Side chains at the interface of a minibinder and an HK97 gp10 family phage protein

The starting design is a 64-residue minibinder that lays its second strand along a strand edge of its target, an HK97 gp10 family phage protein from Bacillota. Its first strand and second helix rest against the target's helices. Every structure and binding outcome here comes from computation rather than experiment.

Target sequence: MLKLSRLETDMEMIAKKAIYAGAKVVADAMKINLKGVLSDEATGELVEAMGITPIKLLGGQWTAKIGFDGYDANGVAYQLIARILESGTSTRKKKPFMRKTMNQVKKQVAEVMTQVIDEEMKKIFG

Starting binder sequence: QPPPPLISLEEPTPEEAAEPPAEAFHPVFVVSVSEAALRRRARRRRLFRALGLPPPTKAEDEAP

Folding the sequences together gives this model.
């Protein structure tokens, strides 16, 4: 019976720890920024629809995705609602909370994920 | 061709953004770690250890 190498198992664990840390930074910031653009009358359904996927290996990349899950009571995708907030319409001013999130966290995500990888590498390989 | 970066934070590709309606999750951001880049860093650390050298510096880890 063929066995995965110790190196492959260690790489998976390191990647997952780093991605979880980076994804949390993104998701937390996006929740704050989304709340900042919602009206006082919002019920919080859109914020609660935000989520993070399980981490999977896709095309040589350990990957997690942050986005919106599901549909409101009228069958409208929460992602469509979020995109309308982000981009606006002909009658609604855009409120680009997704762009704001990217601008705010891109450096921090890189720093946090790199730090986690470095720390885990030191634990395992010295 | 340049090696893939170790980490990335990106918006989804058009194909990822066009998920089927039966799959309710729609991504806004994609966070990833390159398996190849991570493996290269691990091999470099093991080599330095085997040679009796201190662990690679940040610059050495970032080299192709």
């Amino acid at each position: 019976m063929l066995k995965l190498s110790r190196l492959e198992t260690d790489m998976e664990m390191i990647a997952k720890k780093a991605i979880y840390a980076g994804a949390k930074v993104v998701a937390d910031a996006m929740k704050i920024n989304l709340k900042g653009v919602l009206s006082d009358e919002a019920t919080g359904e859109l914020v609660e629809a935000m989520g993070i996927t399980p981490i999977k290996l896709l095309g040589g990349q350990w990957t997690a995705k942050i986005g919106f899950d599901g549909y409101d009571a009228n069958g409208v995708a929460y992602q469509l609602i979020a995109r309308i907030l982000e981009s606006g319409t002909s009658t609604r001013k855009k409120k680009p909370f997704m762009r704001k999130t990217m601008n705010q966290v891109k450096k921090q995500v890189a720093e946090v994920m790199t730090q986690v990888i470095d720390e885990e590498m030191k634990k395992i390989f010295g | 061709q340049p090696p893939p970066p170790l980490i990335s934070l990106e918006e989804p590709t058009p194909e990822e953004a066009a998920e089927p309606p039966a799959e309710a999750f729609h991504p806004v951001f994609v966070v990833s770690v390159s398996e190849a880049a991570l493996r290269r860093r691990a091999r470099r650390r093991r080599l330095f250890r085997a040679l009796g050298l201190p662990p690679p510096t940040k610059a050495e880890d970032e080299a192709p």

The binder's stretch from Ala24 to Glu35 makes backbone hydrogen bonds with target residues from Gly70 back to Gly60. Along it, binder Phe25 lies across the target's strands, while binder Phe29, Val31 and Val33 reach nonpolar side chains on the target's helices. All mutations are in the binder, and each mutant is built on the current lead, initially the starting design.

Q: Is there any predicted binding penalty from His26 to Phe with Val33 to Ile?

A: None, and no bonus either, so the lead stays. Phe26 keeps the backbone hydrogen bond to target Phe68 and adds contact with target Tyr71 and Ala77. Ile33 trades target Ile117 for Met113, and binder Glu16 loses its salt bridge to target Lys65. Both larger side chains seem to fit without disturbing the strand pairing.

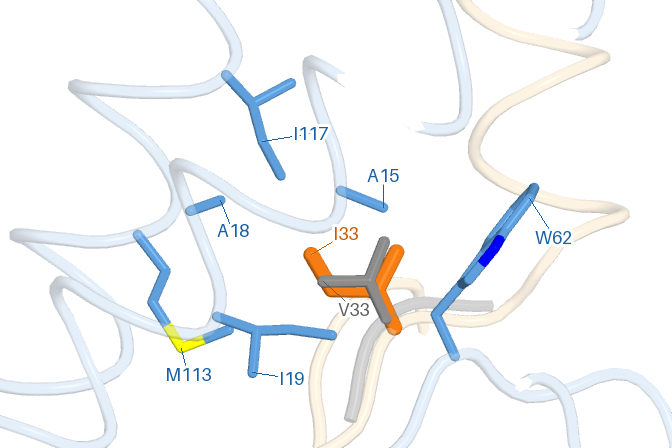
Val33 to Ile near target Ala15, Ile19, Met113 and Ile117, with the old side chain grey, the new one orange and target residues blue. Throughout, dashed lines are the polar contacts of just the one model drawn; the text goes by what most predictions agree on, which may be fewer bonds.

Q: Does Val33 to Ile with Ala42 to Ser favour or disfavour modelled binding?

A: It does neither, and is set aside. Ile33 now reaches both target Met113 and Ile117. In the second helix, polar Ser42 keeps target Met11 but loses Met121 and Phe125. The changes may each be minor, or may cancel.

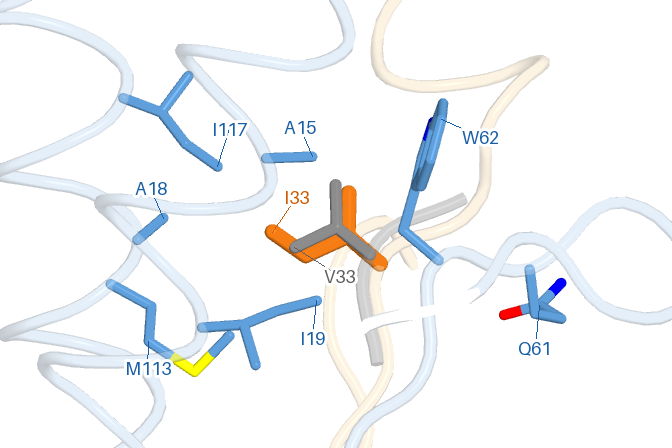
Val33 to Ile among target Ala15, Ile19, Trp62, Met113 and Ile117.

Q: Which is expected to bind more tightly, the current lead or the mutant with Leu9 to Gly and Glu11 to Lys?

A: The lead, by a wide margin. Glycine gives up leucine's hold on target Val26, Met102 and Val109, while Lys11 loses the salt bridge to target Arg99. The binder shifts, forming other salt bridges but pulling its Leu6 and Ile7 off target Ile117 and Met113. Losing a nonpolar anchor plausibly matters, though the charge reversal may contribute.

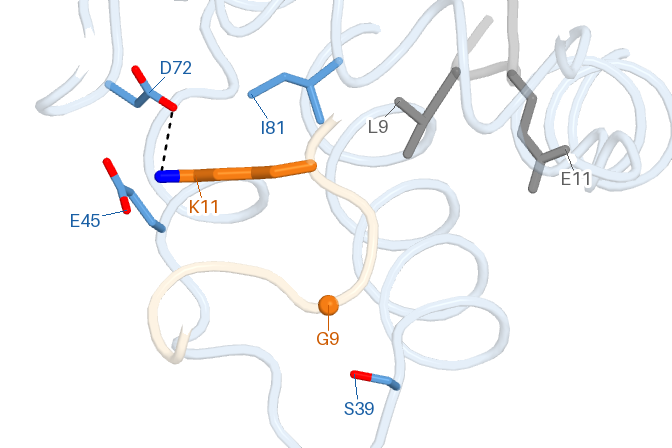
Leu9 to Gly and Glu11 to Lys, with the old binder overlaid on the new pose, near target Ser39, Glu45, Asp72 and Ile81.

Q: Is any binding penalty predicted for Val31 to Lys with Arg41 to Gln?

A: Yes, a large one, and the lead stays. Val31 sits against target Ile19 and Met113, whereas Arg41 only grazes target Met121. The mutant cannot be placed reliably, so its contacts are unknown. Forcing lysine's charge into a nonpolar site is the likelier cause.

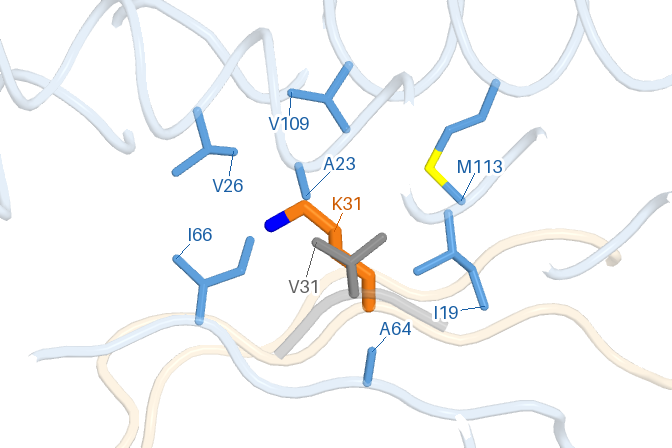
Val31 to Lys among target Ile19, Ala23, Ile66 and Met113.

Q: Does Phe25 to Ala with Val31 to Ala favour or disfavour predicted binding?

A: It disfavours binding, and is dropped. Phe25 spreads over target Gly51, Thr53 and Lys65 through Asp69; alanine reaches only Gly67 and Asp69 of that surface. Ala31 keeps its backbone bond but loses target Ile19 and Met113, and binder Ala24 loses its bond to target Gly70. Either truncation could leave the strand underpacked.

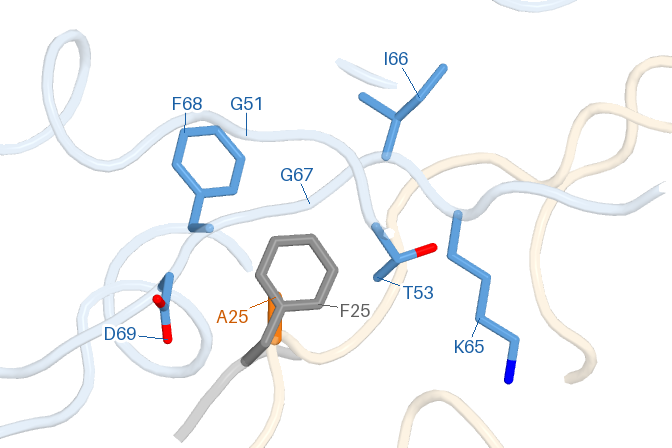
Phe25 to Ala over target Gly51, Thr53 and Lys65 through Asp69.

Q: Which is modelled to bind more tightly, the current lead or the mutant with Leu9 to Phe and Glu19 to Asp?

A: Neither; they look equivalent, and the lead stays. Phe9 retains leucine's partners and adds target Val105 and Lys106, suggesting a site with room for a ring but little need of one. Binder residue 19 has no lasting target contact in either form.

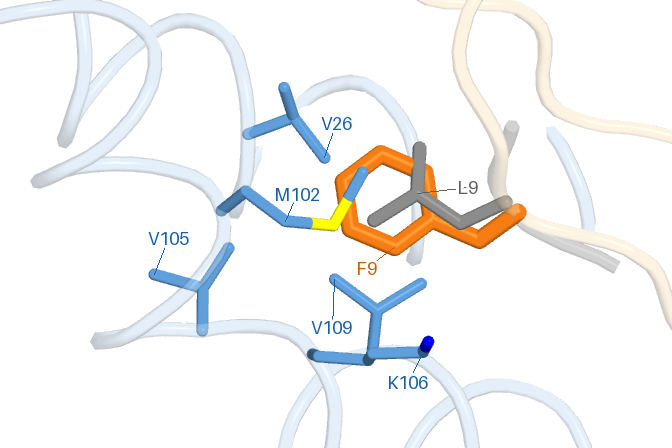
Leu9 to Phe beside target Val26, Met102, Val105, Lys106 and Val109.

Q: Is there any computed binding penalty from His26 to Met with Phe29 to Met?

A: Yes, a penalty, so neither is kept. Met26 stays against target Gln79 but loses the backbone bond to target Phe68. Met29 keeps target Met30, Met98, Thr101 and Met102 but lacks the ring's packing against target Val26 and Ile66. Poorer pocket filling and weaker strand pairing may both contribute.

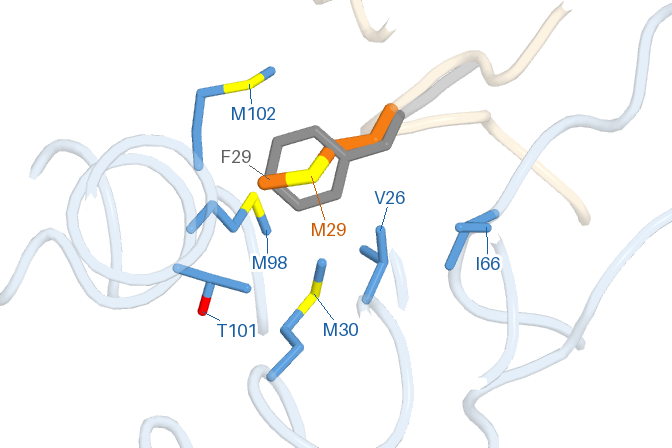
Phe29 to Met among target Val26, Met30, Ile66, Met98, Thr101 and Met102.

Q: Does Leu9 to Phe with Ser34 to Asp favour or disfavour computed binding?

A: It does neither, leaving the lead unchanged. Phe9 again extends to target Val105 and Lys106, and Asp34, like serine, only skims target Gly60 and Gln61. Binder Glu19 replaces Glu16 in the salt bridge to target Lys65, perhaps an even exchange.

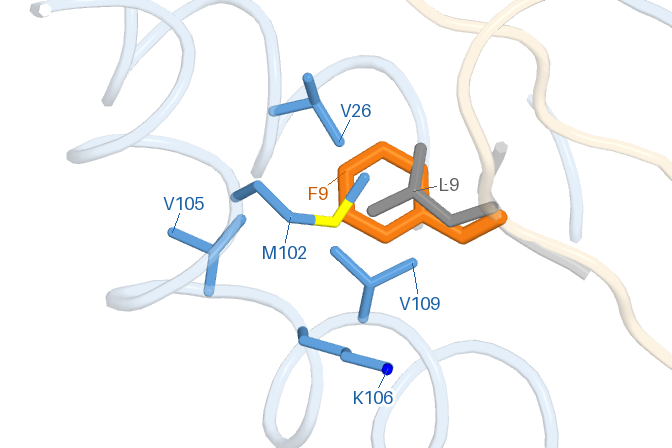
Leu9 to Phe with target Val26, Met102, Val105, Lys106 and Val109 around it.

Q: Between the current lead and the mutant with Glu11 to Pro and Ser32 to Arg, which has the tighter predicted binding?

A: Neither, so the lead stays. Pro11 gives up the salt bridge to target Arg99, and Arg32 leans on target Gln61 where serine makes a hydrogen bond. The bridge appears dispensable, which points to Leu9 as the more important loss in the earlier mutant with glycine there.

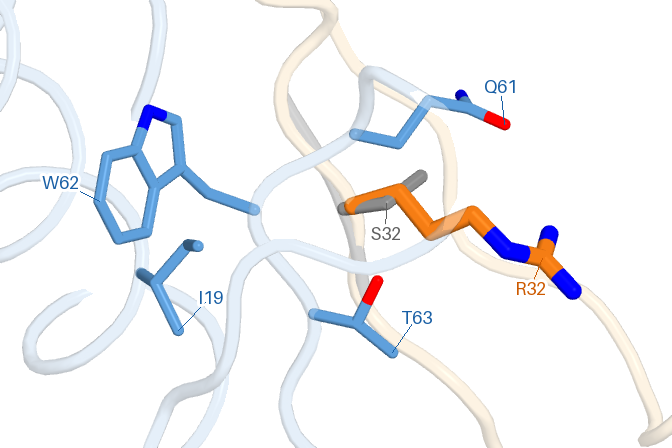
Ser32 to Arg beside target Gln61, Trp62 and Thr63.

Q: Is any binding penalty expected from Glu16 to Lys with Ala24 to Met?

A: None, and no bonus either; neither is kept. Lys16 loses the salt bridge to target Lys65, which may be worth little where water competes for the charges. Met24 lies against target Gly70 and Tyr71 and preserves the backbone bond to the former.

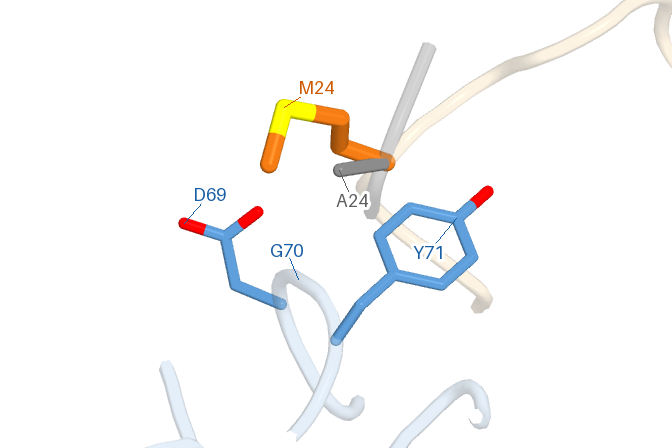
Ala24 to Met beside target Asp69, Gly70 and Tyr71.

Q: Does Ile7 to Val with Ala24 to Gly favour or disfavour predicted binding?

A: It favours binding, and this mutant becomes the current lead. Val7 keeps target Met113 and exchanges Ile117 for Ala110 along that helix. Gly24 loses contact with target Tyr71 but retains the bond to target Gly70. Glycine may ease the loop into the strand, but the contacts do not explain the gain or assign it to either mutation.

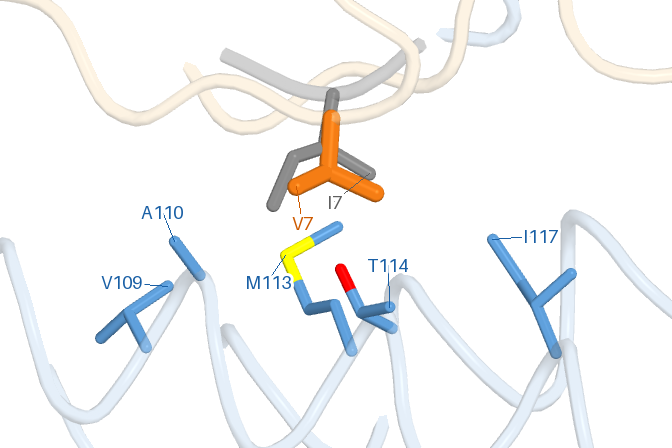
Ile7 to Val near target Ala110, Met113 and Ile117.

Q: Which is expected to bind more tightly, the current lead or the mutant with Gly24 to Arg and His26 to Ile?

A: The lead is. Arg24 gains a salt bridge to target Asp69 and touches target Tyr71, and Ile26 still meets target Gln79. However, their backbone bonds to target Gly70 and Phe68 disappear. The new side-chain contacts apparently cannot repay that loss of pairing.

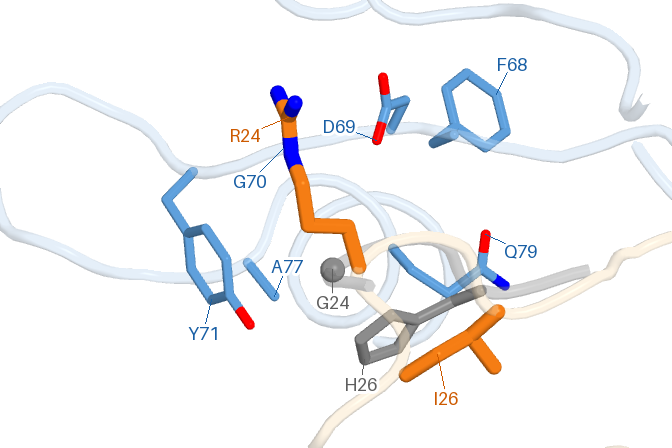
Gly24 to Arg and His26 to Ile near target Phe68 through Tyr71, Ala77 and Gln79.

Q: Is there any modelled binding penalty from Pro27 to Tyr with Arg45 to Asn?

A: Yes, and both are dropped. Tyr27 touches target Lys65 as proline does, but nearby binder Gly24 loses its bond to target Gly70. Asn45 gives up arginine's packing against target Met121 and Phe125. Proline's rigidity may help set the strand, and arginine's long stem may cover a patch that asparagine cannot.

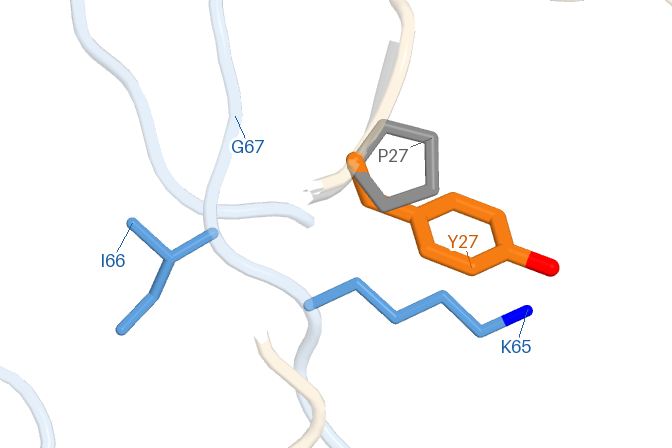
Pro27 to Tyr beside target Lys65, Ile66 and Gly67.

Q: Does Pro21 to Ala with Ser32 to Arg favour or disfavour modelled binding?

A: It favours binding, and both mutations join the current lead. Ala21, like proline, only brushes target Tyr71, while Arg32 again swaps a hydrogen bond for packing at target Gln61. Binder Glu16 trades its salt bridge to target Lys65 for a backbone hydrogen bond, and binder Glu19 gains a bridge to target Lys56. Removing proline may let the first helix settle, though neither mutation is tested alone.

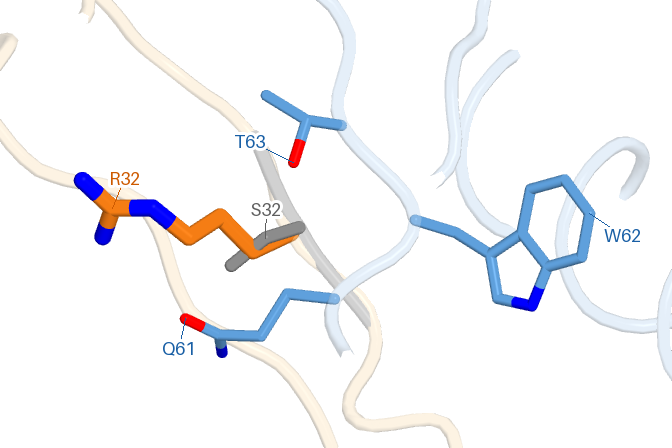
Ser32 to Arg alongside target Gln61, Trp62 and Thr63.

Q: Which has the tighter computed binding, the current lead or the mutant with Ala42 to Val and Arg45 to Trp?

A: They look equivalent, so the lead stays. Both new residues keep target Met121 and Phe125; Val42 trades target Met11 for Leu7, and Trp45 adds target Lys122. Binder Leu38 loses target Ile117 and Met121, so the added bulk seems merely to redistribute the packing.

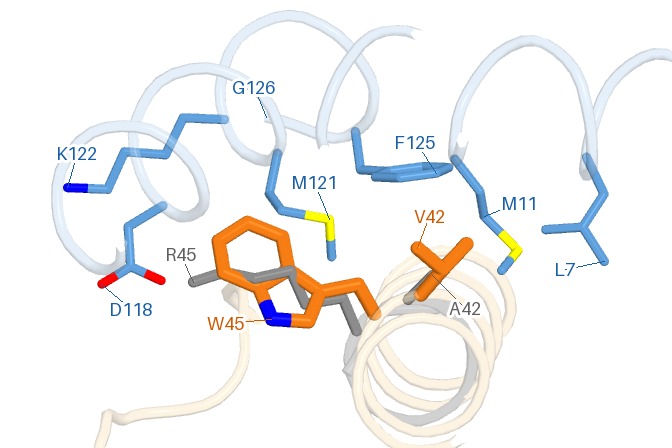
Ala42 to Val and Arg45 to Trp near target Leu7, Met11, Met121, Lys122 and Phe125.

Q: Is any binding penalty predicted for Gly24 to Ala with Val31 to Leu?

A: Yes, a penalty, and the lead stays. Ala24 touches target Gly70 and Tyr71 but lacks glycine's backbone bond. Leu31 adds target Ala23 and Ile66, while binder Phe25 loses target Phe68. Since Ala24 does make that bond in the starting design, leucine's bulk may be displacing the strand, although either mutation could be responsible.

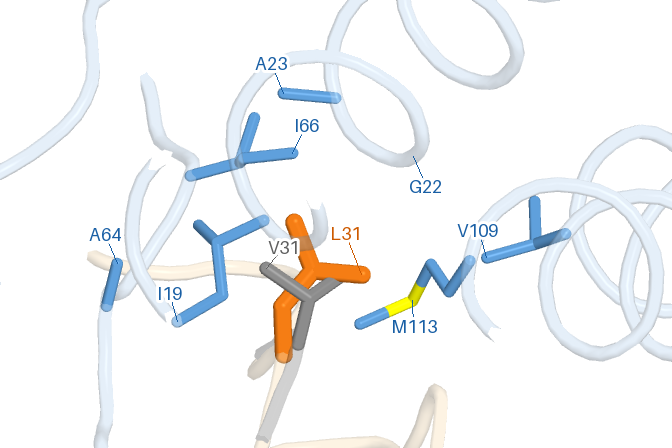
Val31 to Leu among target Ile19, Ala23, Ile66 and Met113.

Q: Does Glu16 to Tyr with Glu19 to Tyr favour or disfavour predicted binding?

A: It disfavours binding, and is set aside. Tyr16 loses the backbone hydrogen bond to target Lys65, Tyr19 loses the salt bridges to target Lys56 and Lys65, and neither ring finds a close partner. Removing both acids probably leaves the first helix poorly matched to these lysines.

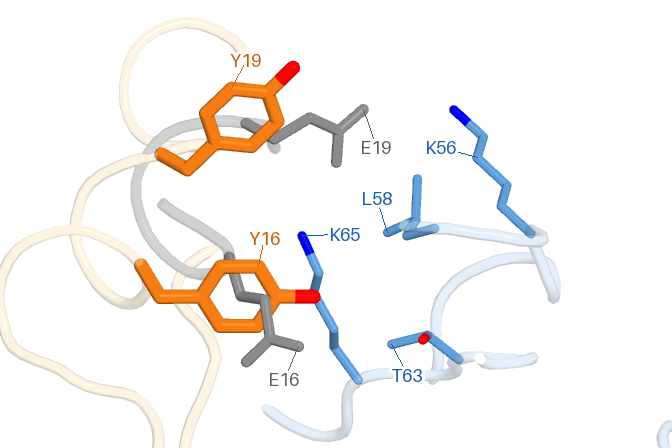
Glu16 to Tyr and Glu19 to Tyr near target Lys56, Leu58, Thr63 and Lys65.

Q: Which is expected to bind more tightly, the current lead or the mutant with Pro20 to Ser and Asp61 to Leu?

A: The mutant, which becomes the current lead. Ser20 hydrogen-bonds to target Lys65, which proline hardly reaches. Leu61 makes little contact but removes a negative charge near target Asp118, and binder Arg45 now forms a salt bridge with that aspartate. The new bonds, the relief of repulsion or both could account for the gain.

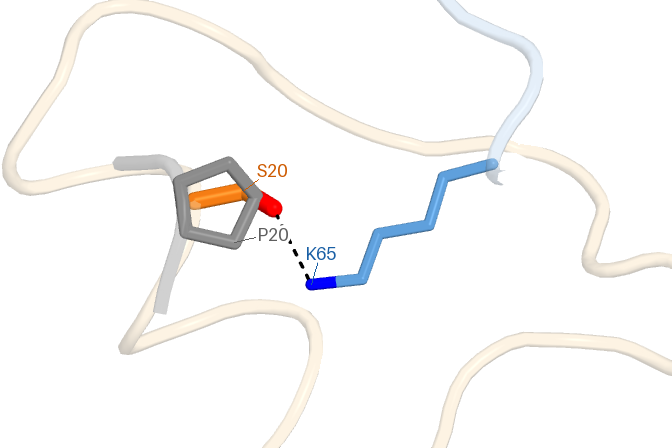
Pro20 to Ser beside target Lys65.

Q: Is there any computed binding penalty from Glu19 to His with Phe29 to Tyr?

A: None, and no bonus either, so the lead stays. Tyr29 keeps phenylalanine's contacts and adds a hydrogen bond to the backbone of target Met98. His19 loses the salt bridge to target Lys65. The pocket appears to accept either ring, though opposing effects could be cancelling.

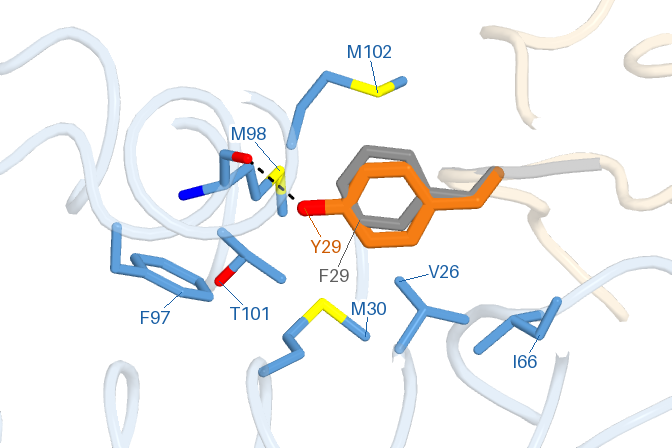
Phe29 to Tyr among target Val26, Met30, Ile66, Met98, Thr101 and Met102.

The best design of the series carries Ile7 to Val, Pro20 to Ser, Pro21 to Ala, Ala24 to Gly, Ser32 to Arg and Asp61 to Leu. Its predicted binding is far better than the starting design's, and its interface is modelled with confidence.

Final binder sequence: QPPPPLVSLEEPTPEEAAESAAEGFHPVFVVRVSEAALRRRARRRRLFRALGLPPPTKAELEAP

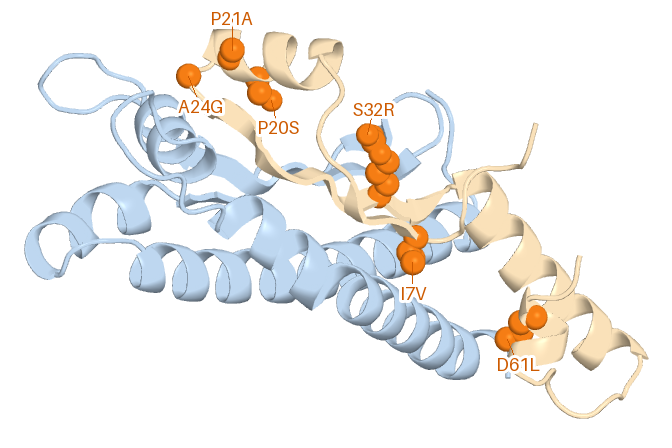
The whole final complex, with the target pale blue, the binder pale orange and side chains that differ from the start as orange spheres.

Against this target, the predictions favour a binder whose backbone stays paired from residue 24 to residue 35. Every mutant seen to lose a backbone bond to target Gly70 or Phe68 fares worse. Along this stretch of the binder, the favoured side chains are a broad ring at 25, His or Phe at 26, Pro at 27, Phe or Tyr at 29, Val at 31, and Val or Ile at 33, with glycine at 24 in the best design. Because the mutations come in pairs, these individual preferences remain inferences.

Around the strand, the predictions favour Leu or Phe at binder position 9, and a second helix whose Leu38, Ala42 and long side chain at 45 cover target Met11, Met121 and Phe125. Acids and hydrogen-bond acceptors in the first helix suit target Lys65, while arginines suit target Asp118. They argue against an acid near that aspartate, a charge or size change at binder position 31, smaller side chains at binder positions 9, 25, 29 and 45, and any extra side-chain contact bought at the cost of backbone pairing.